Side-chain replacements in a minibinder directed at a Xenopus MAM domain

The target was the MAM domain of thyroid hormone-induced protein B from Xenopus laevis: GKCTFEKNDCGFEQEWQRRGIWHRIQGRTPTFYTGPNGDHTSGVGYYMYIEATNMVFGQKAKLISRPLRAVAGKQCLTFYYHMYGAGTGLLNVYLTKEGDINKDTLLWTRKGEQSITWLKAQMEYESEQQHKIVFEAVRGISIRSDIAIDDILFQNGPCND

The starting design was a minibinder of 63 residues: GKNLSNMTKEEIIEEIKDEIAFILTKIKDVLLDIAEKVKDKDKELTKELYRIIKILVKIIMNL

Folding the sequences together gives this model.
Amino acid sequence: GKCTFEKNDCGFEQEWQRRGIWHRIQGRTPTFYTGPNGDHTSGVGYYMYIEATNMVFGQKAKLISRPLRAVAGKQCLTFYYHMYGAGTGLLNVYLTKEGDINKDTLLWTRKGEQSITWLKAQMEYESEQQHKIVFEAVRGISIRSDIAIDDILFQNGPCND
Amino acid sequence: GKNLSNMTKEEIIEEIKDEIAFILTKIKDVLLDIAEKVKDKDKELTKELYRIIKILVKIIMNL
């Protein structure tokens, strides 16, 4: 299914931290020269982002999916991301399998400023075990390092473009 | 967090480290903003600011 964040957080959870959490927000982010002016779909809806001003340099914020059932064959993960700002850090996507210690697989990564616009990300994965998808943002060097995501979609089969 | 009576010594130390790291990050952010504003006007000051920023980054990363 598709998560647009319009009604809720779609079952995504976060580890508790004093700082460095994903926020569900509407409209423009507070810091000039970073972050989107609005969500990917309408410009006036909700999306998830990290606020670099409230984070320690290098701090990680993880947004963790609900448990996902084991799948035979390829699965396609599509989402939109916004990484604009001179100090932008990292956005990572991990596959975490249940029952295995240290079984985080890096599926996708982007480092630094990408675009002033929302961009599409797609990746294929397989998991014969129950698993979770983790979106991890890493606070960059300056307050101009907000990272946002929206419109997360899981589909059976390979990515179609 | 906020309630010291419910925390172990190790938890208190980690909270202190987090607060120090946050304060140092704020200082670094201010210095970086200054460096960006003066980089085309005062080359020597810019170099000194980046030197201090690098020191702060090392401290933050080793807490």
């Amino acid at each position: 299914g598709k998560c647009t964040f319009e009604k809720n957080d779609c079952g995504f959870e976060q580890e508790w931290q004093r700082r460095g959490i994903w926020h569900r927000i509407q409209g423009r982010t507070p810091t000039f020269y970073t972050g989107p002016n609005g969500d990917h779909t309408s410009g006036v809806g909700y999306y998830m982002y990290i606020e670099a001003t409230n984070m320690v340099f290098g701090q990680k914020a993880k947004l963790i999916s609900r448990p996902l059932r084991a799948v035979a064959g390829k699965q396609c993960l599509t989402f939109y991301y916004h990484m604009y700002g001179a100090g932008t850090g990292l956005l990572n996507v991990y596959l975490t399998k249940e029952g295995d210690i240290n079984k985080d697989t890096l599926l996708w990564t982007r480092k630094g400023e990408q675009s002033i616009t929302w961009l599409k990300a797609q990746m294929e994965y397989e998991s014969e075990q129950q698993h979770k998808i983790v979106f991890e943002a890493v606070r960059g060097i300056s307050i101009r390092s907000d990272i946002a995501i929206d419109d997360i979609l899981f589909q059976n089969g390979p990515c179609n473009d | 967090g906020k309630n010291l009576s419910n925390m172990t010594k190790e938890e208190i130390i980690e909270e202190i480290k987090d607060e120090i790291a946050f304060i140092l990050t704020k200082i670094k952010d201010v210095l970086l903003d200054i460096a960006e504003k003066v980089k085309d006007k005062d080359k020597e000051l810019t170099k000194e600011l980046y030197r201090i920023i690098k020191i702060l980054v090392k401290i933050i990363m080793n807490l």

The site consisted almost entirely of loops. Target Arg18 and Arg19 formed one basic patch, Thr53 to Phe57 offered backbone groups and a nonpolar surface, and Ile141, Ser142 and Ile143 lay between Arg139, on a strand, and Arg144. The binder's first helix met the first patch with Glu15, Asp18 and Glu19, the nonpolar surface with Ala21, Phe22 and Thr25, and the other two arginines with Asp29 and Asp33. Its second helix contacted target Phe57.

All structures and changes in binding described here were computed, and none was measured experimentally. Each variant was made from the running best, initially the starting design, and every replacement was in the binder.

Variant 1. With Ala21Lys, Lys39Phe, Lys43Pro and Tyr50Phe, predicted affinity decreased. Of the four original residues only Ala21 had steadily touched the target, at Val56, and the variant could not be placed reliably. Lysine may have suited that nonpolar contact poorly, or proline may have disturbed the second helix. The starting design was retained.

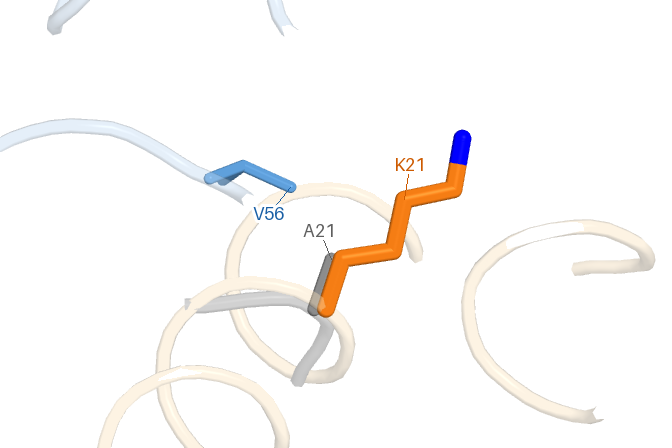
Ala21Lys beside target Val56, with the old side chain in gray, the new one in orange and the target in blue. Each close-up shows one of several predicted models, with close polar atoms joined by dashes; the discussion ignores those that don't recur across predictions.

Variant 2. Lys28Ile and Leu32Val improved the modelled interface and were carried forward. Binder Lys28 had lain against target Phe57 and Ile141 and hydrogen-bonded to the Ile141 backbone, but its charge was close to target Arg139. Isoleucine kept only the packing against Ile141, while the shorter Val32 merely grazed target Ile141 and Ser142. Relief of repulsion plausibly outweighed the lost contacts, although binder Lys26 now approached Arg139 and neither replacement was tested alone.

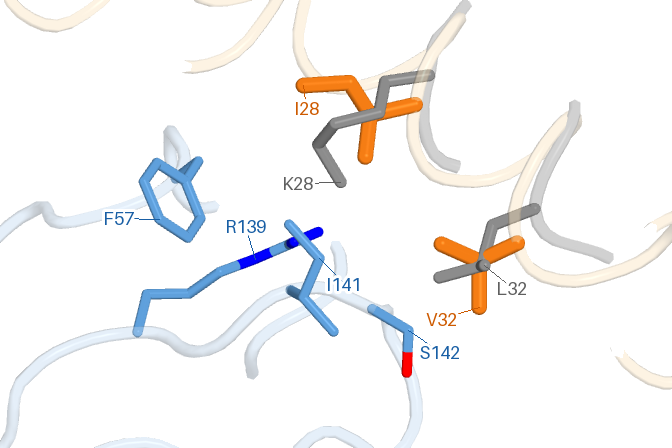
Lys28Ile and Leu32Val with target Phe57, Arg139, Ile141 and Ser142.

Variant 3. The pair Ala21Ile and Asp29Tyr was predicted to destabilize the complex severely. Binder Asp29 had formed a salt bridge with target Arg139 and rested against Ile143. A neutral, bulky tyrosine cannot supply that ion pair, and isoleucine may have crowded target Val56, but no dependable pose emerged to confirm either idea.

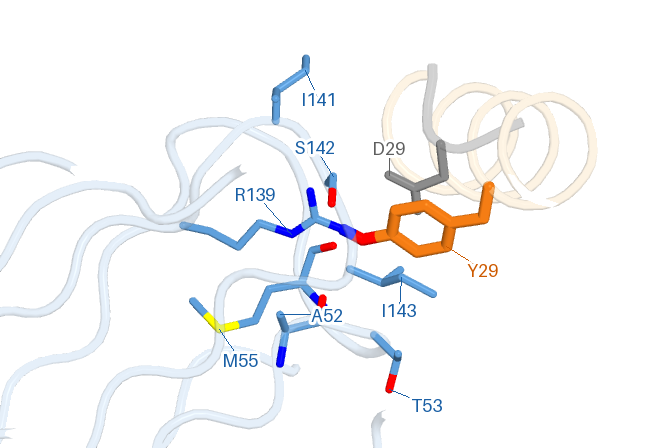
Asp29Tyr among target residues including Met55, Arg139 and Ile143.

Variant 4. On introduction of Ala21Arg and Ile60Val, the modelled interface deteriorated. Arginine still lay against target Val56, and binder position 60, in the second helix, remained in marginal contact with target Val56 and Phe57. The contacts therefore did not explain the loss.

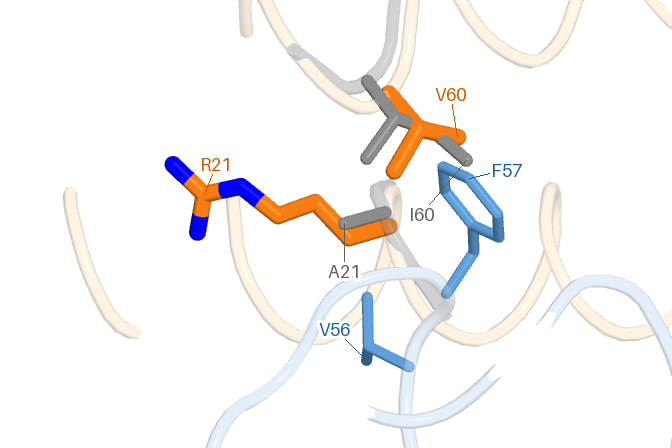
Ile60Val and Ala21Arg beside target Val56 and Phe57.

Variant 5. Asp29Tyr together with Met61Arg greatly decreased predicted affinity. The binder's position became uncertain. It again lacked the carboxylate that paired with target Arg139, and a charge had replaced a methionine at the edge of target Phe57, so either change could have contributed.

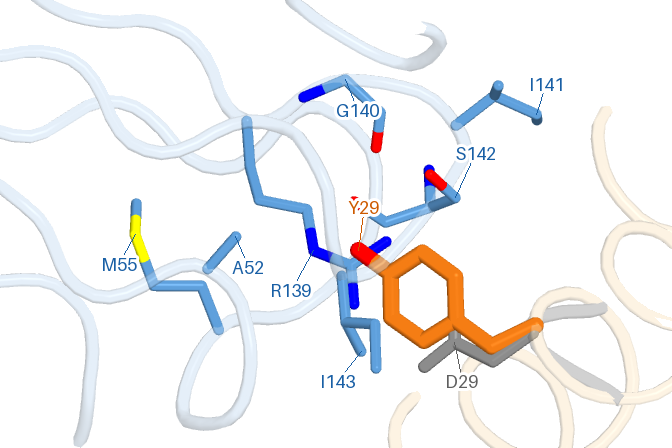
Asp29Tyr, superimposed on the earlier design's pose, near target Arg139, Ile141 and Ile143.

Variant 6. After Phe22Leu and Lys26Leu, the modelled interface deteriorated sharply. Binder Phe22 had spanned target Arg19, Asn54, Met55 and Val56, and binder Lys26 had donated a hydrogen bond to the backbone of target Thr53. No reliable arrangement was found, perhaps because leucine offers neither a broad aromatic face nor a side-chain donor.

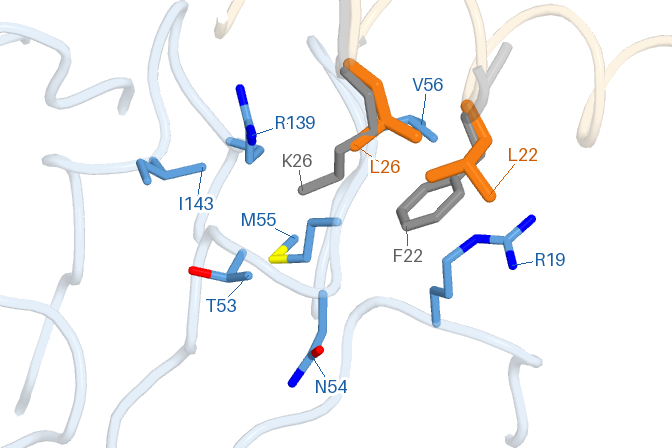
Phe22Leu and Lys26Leu with target Arg19, Thr53 to Val56, Arg139 and Ile143.

Variant 7. Combining Asp18Asn with Asp29Tyr was predicted to destabilize the complex strongly. Binder Asp18 had formed salt bridges with target Arg18 and Arg19, so the variant gave up negative charge opposite both basic regions. This may be why it found no well-defined position.

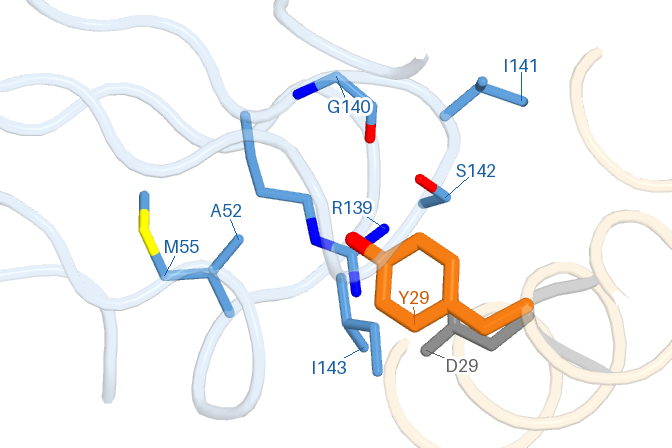
Asp29Tyr, laid onto the earlier design's pose, with target Met55, Arg139 and Ile143.

Variant 8. With Ser5Lys, Glu15Tyr, Tyr50Lys and Met61Leu, predicted affinity increased, and all four entered the running best. Binder position 15 exchanged a salt bridge with target Arg18 for packing against it, a reasonable role for an aromatic ring beside a flat guanidinium group. Leu61 touched target Phe57 as lightly as methionine had, and binder positions 5 and 50 made no steady target contact before or after. The tyrosine was the most visible change, but its contribution was not isolated.

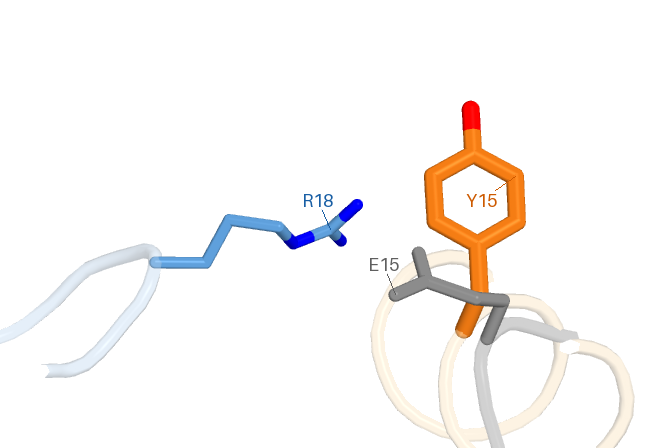
Glu15Tyr beside target Arg18.

Variant 9. Glu19Arg, Phe22Met, Lys26Gly and Ile53Val caused a large deterioration of the modelled interface. Binder Glu19 had paired with target Arg18 and Arg19, which would probably repel an arginine. The variant also gave up the Phe22 ring and the Lys26 donor, and shortened binder Ile53, which had rested on target Ile141. No trustworthy pose remained, and these effects could not be separated.

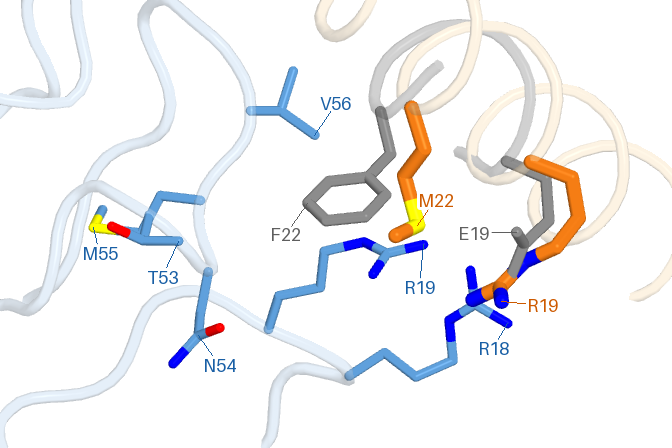
Phe22Met and Glu19Arg, overlaid on the earlier design's pose, with target Arg18, Arg19 and Thr53 to Val56.

Variant 10. For Phe22Tyr, Lys26Asp, Asp29Glu and Glu36Arg, predicted affinity decreased steeply. The binding mode was unresolved. Binder Glu36 had made no steady contact, whereas the other three residues had engaged target Thr53 to Val56 or Arg139. An added hydroxyl or a longer acid may have fitted poorly there, and aspartate could not replace lysine as a donor to target Thr53.

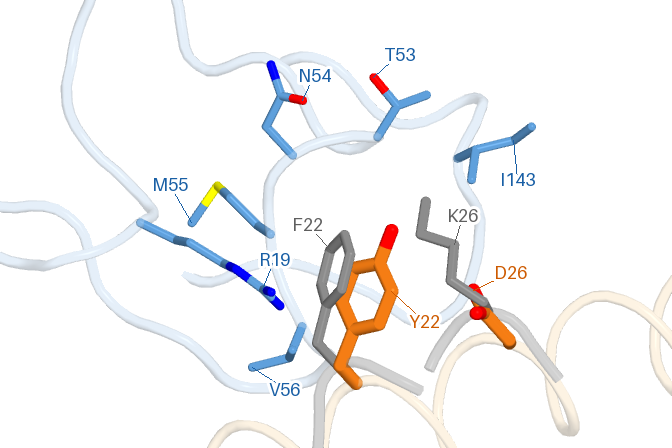
Phe22Tyr and Lys26Asp with target Arg19, Thr53 to Val56 and Ile143.

Variant 11. Asp18Trp and Asp29Asn were predicted to destabilize the complex greatly. Both removed acids that had bridged to target arginines, and the binder could not be positioned with confidence. Asparagine nearly preserves the shape of aspartate, which suggested a need for charge, although the bulk of tryptophan was another possible cause.

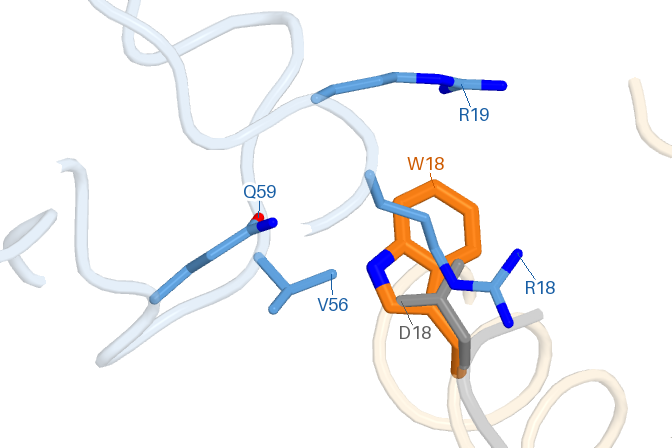
Asp18Trp with target Arg18, Arg19, Val56 and Gln59.

Variant 12. Under Tyr15Ile and Ile28Asn, the modelled interface deteriorated. Ile15 only skimmed target Arg18, Asn28 scarcely reached target Ile141, and binder Ile53 lost its own packing against Ile141. Binder Lys26 was no longer near target Arg139, but this apparently did not compensate for looser packing in both regions.

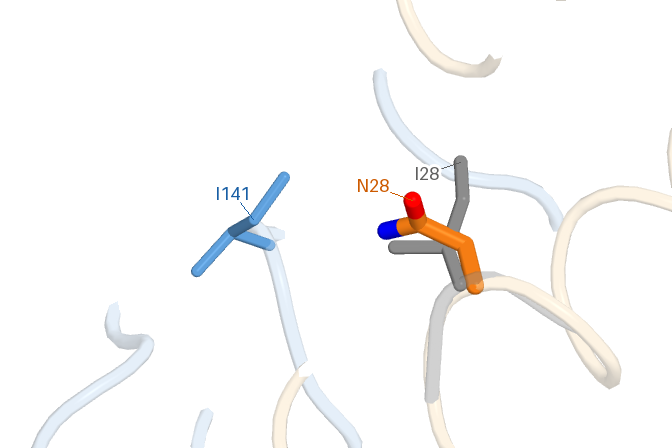
Ile28Asn beside target Ile141.

Variant 13. Asp33Glu and Val57Ala were predicted to stabilize the complex, and this variant became the running best. Binder Asp33 had by then lost its initial salt bridge with target Arg144, and glutamate, one methylene longer, restored it. In the second helix, binder Ala57 lay against target Phe57 as valine had. The recovered ion pair was a likely source of the gain, though the smaller alanine may also have helped.

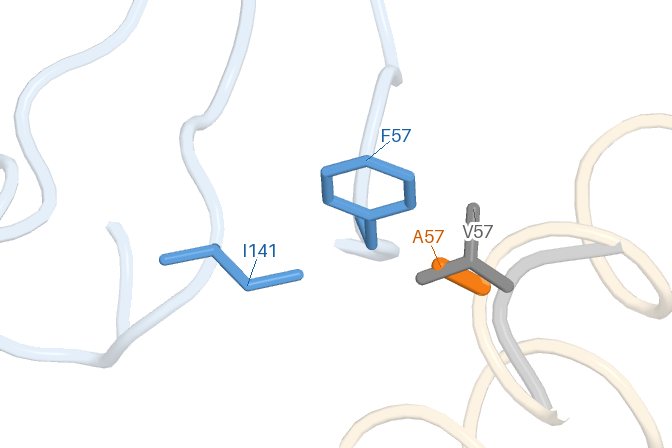
Binder replacement Val57Ala with target Phe57 and Ile141.

Variant 14. Phe22Gln with Asp29Thr produced a large decrease in predicted affinity. A polar amide replaced the ring that had covered target Met55 and Val56, and threonine offered no charge to target Arg139. No credible pose was obtained, as with earlier changes at these positions.

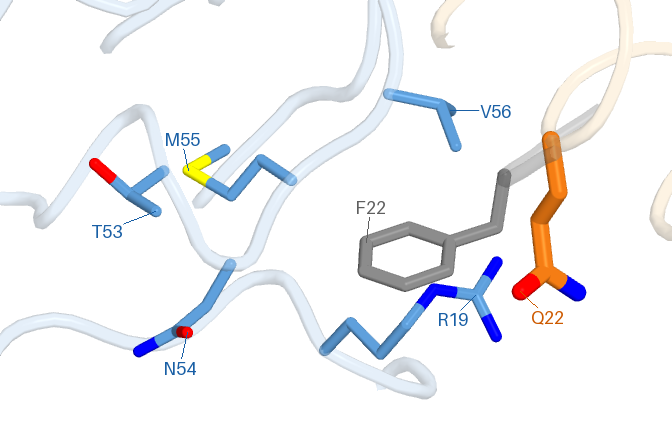
Phe22Gln with target Arg19 and Thr53 to Val56.

Variant 15. With Glu19Ala and Leu61Asn, the modelled interface deteriorated. Alanine lost the salt bridges to target Arg18 and Arg19. Binder Leu61 had by now settled against target Phe57, which asparagine hardly touched, and binder Phe22 also lost contact with target Asn54. The cost could have been electrostatic, hydrophobic or both.

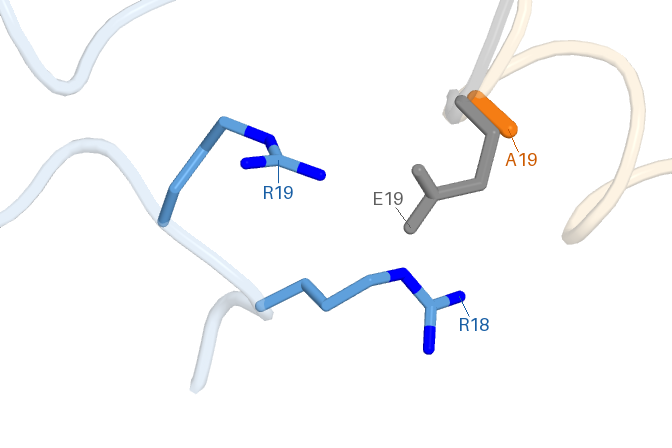
Binder replacement Glu19Ala opposite target Arg18 and Arg19.

Variant 16. The set Asp18Tyr, Thr25Trp, Lys26Thr and Ile60Trp was predicted to destabilize the complex severely. Binder Thr25 had fitted against target Val56 and Phe57 and hydrogen-bonded to the Phe57 backbone, with binder Ile60 also against Phe57. Two tryptophans may have overfilled this space, in addition to the removal of the Asp18 charge and the Lys26 amine, but the new geometry was too uncertain to tell.

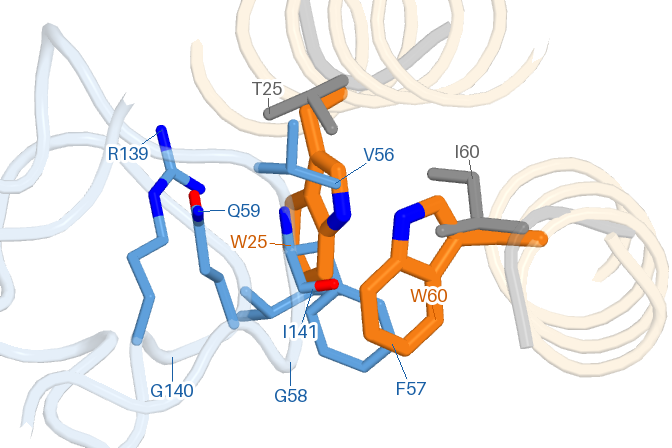
Thr25Trp and Ile60Trp, superimposed on the earlier design's pose, near target Val56, Phe57 and Ile141.

Variant 17. Following Lys2Pro, Asp18Tyr, Ala21Gly and Asp29Glu, predicted affinity decreased greatly. Tyr18 traded its predecessor's salt bridges for packing against target Arg18, Arg19, Val56 and Gln59, with hydrogen bonds to Gln59 and the Arg18 backbone. Glu29 kept the contacts with target Arg139 and Ile143, and binder position 2, in a loop, still made no steady contact. However, Gly21 only brushed target Val56, binder Phe22 lost target Arg19, and binder Val32 lost target Ser142. The new contacts apparently could not offset the lost charge and packing.

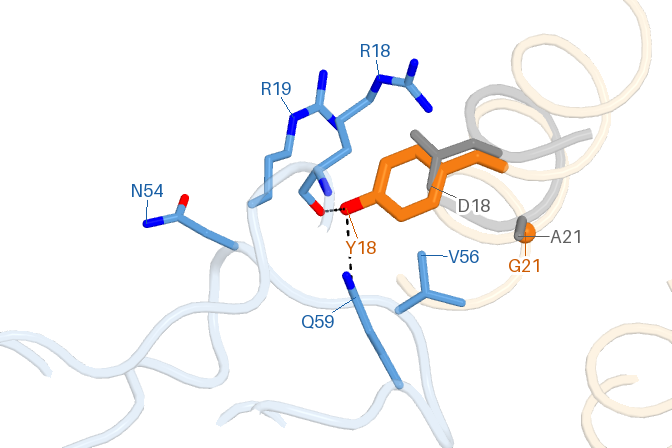
Asp18Tyr and Ala21Gly with target Arg18, Arg19, Asn54, Val56 and Gln59.

The best design overall was variant 13, which carried Ser5Lys, Glu15Tyr, Lys28Ile, Leu32Val, Asp33Glu, Tyr50Lys, Val57Ala and Met61Leu. Its interface was modelled with confidence and was greatly improved over that of the starting design.

Its sequence was: GKNLKNMTKEEIIEYIKDEIAFILTKIIDVLVEIAEKVKDKDKELTKELKRIIKILAKIILNL

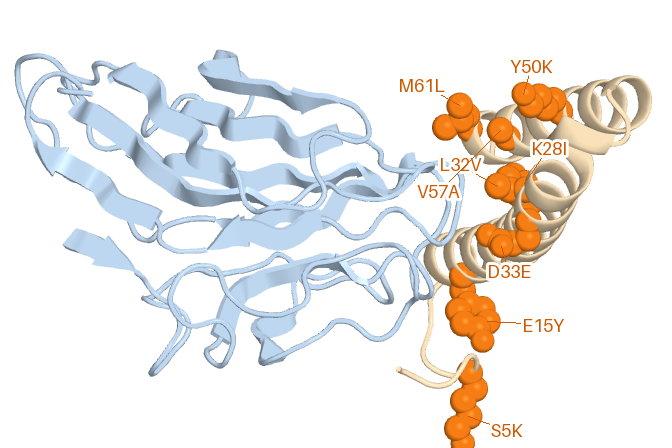
The final complex, with the target in pale blue, the binder in pale orange and side chains that differ from the start as orange spheres.

Because replacements were always made in groups, the preferences of individual positions remained inferences. The predictions favored a first helix with acids facing the target's arginines: binder Asp18 and Glu19 for target Arg18 and Arg19, binder Asp29 for Arg139, and binder Glu33 for Arg144. Between these, they favored the binder's small Ala21, aromatic Phe22, and hydrogen-bonding Thr25 and Lys26 along the target loop from Thr53 to Phe57. Packing completed the interface, with binder Tyr15 on target Arg18, binder Ile28 and Ile53 on target Ile141, binder Val32 on target Ser142, and the binder's aliphatic Ala57, Ile60 and Leu61 around target Phe57.

The predictions disfavored neutralizing or reversing the interface acids, replacing Ala21 with larger residues or glycine, and placing polar or very bulky groups against target Phe57 and Ile141. Every variant that altered binder Asp18, Phe22, Lys26 or Asp29, even conservatively, had much lower predicted affinity, making these the residues the predictions most favored keeping.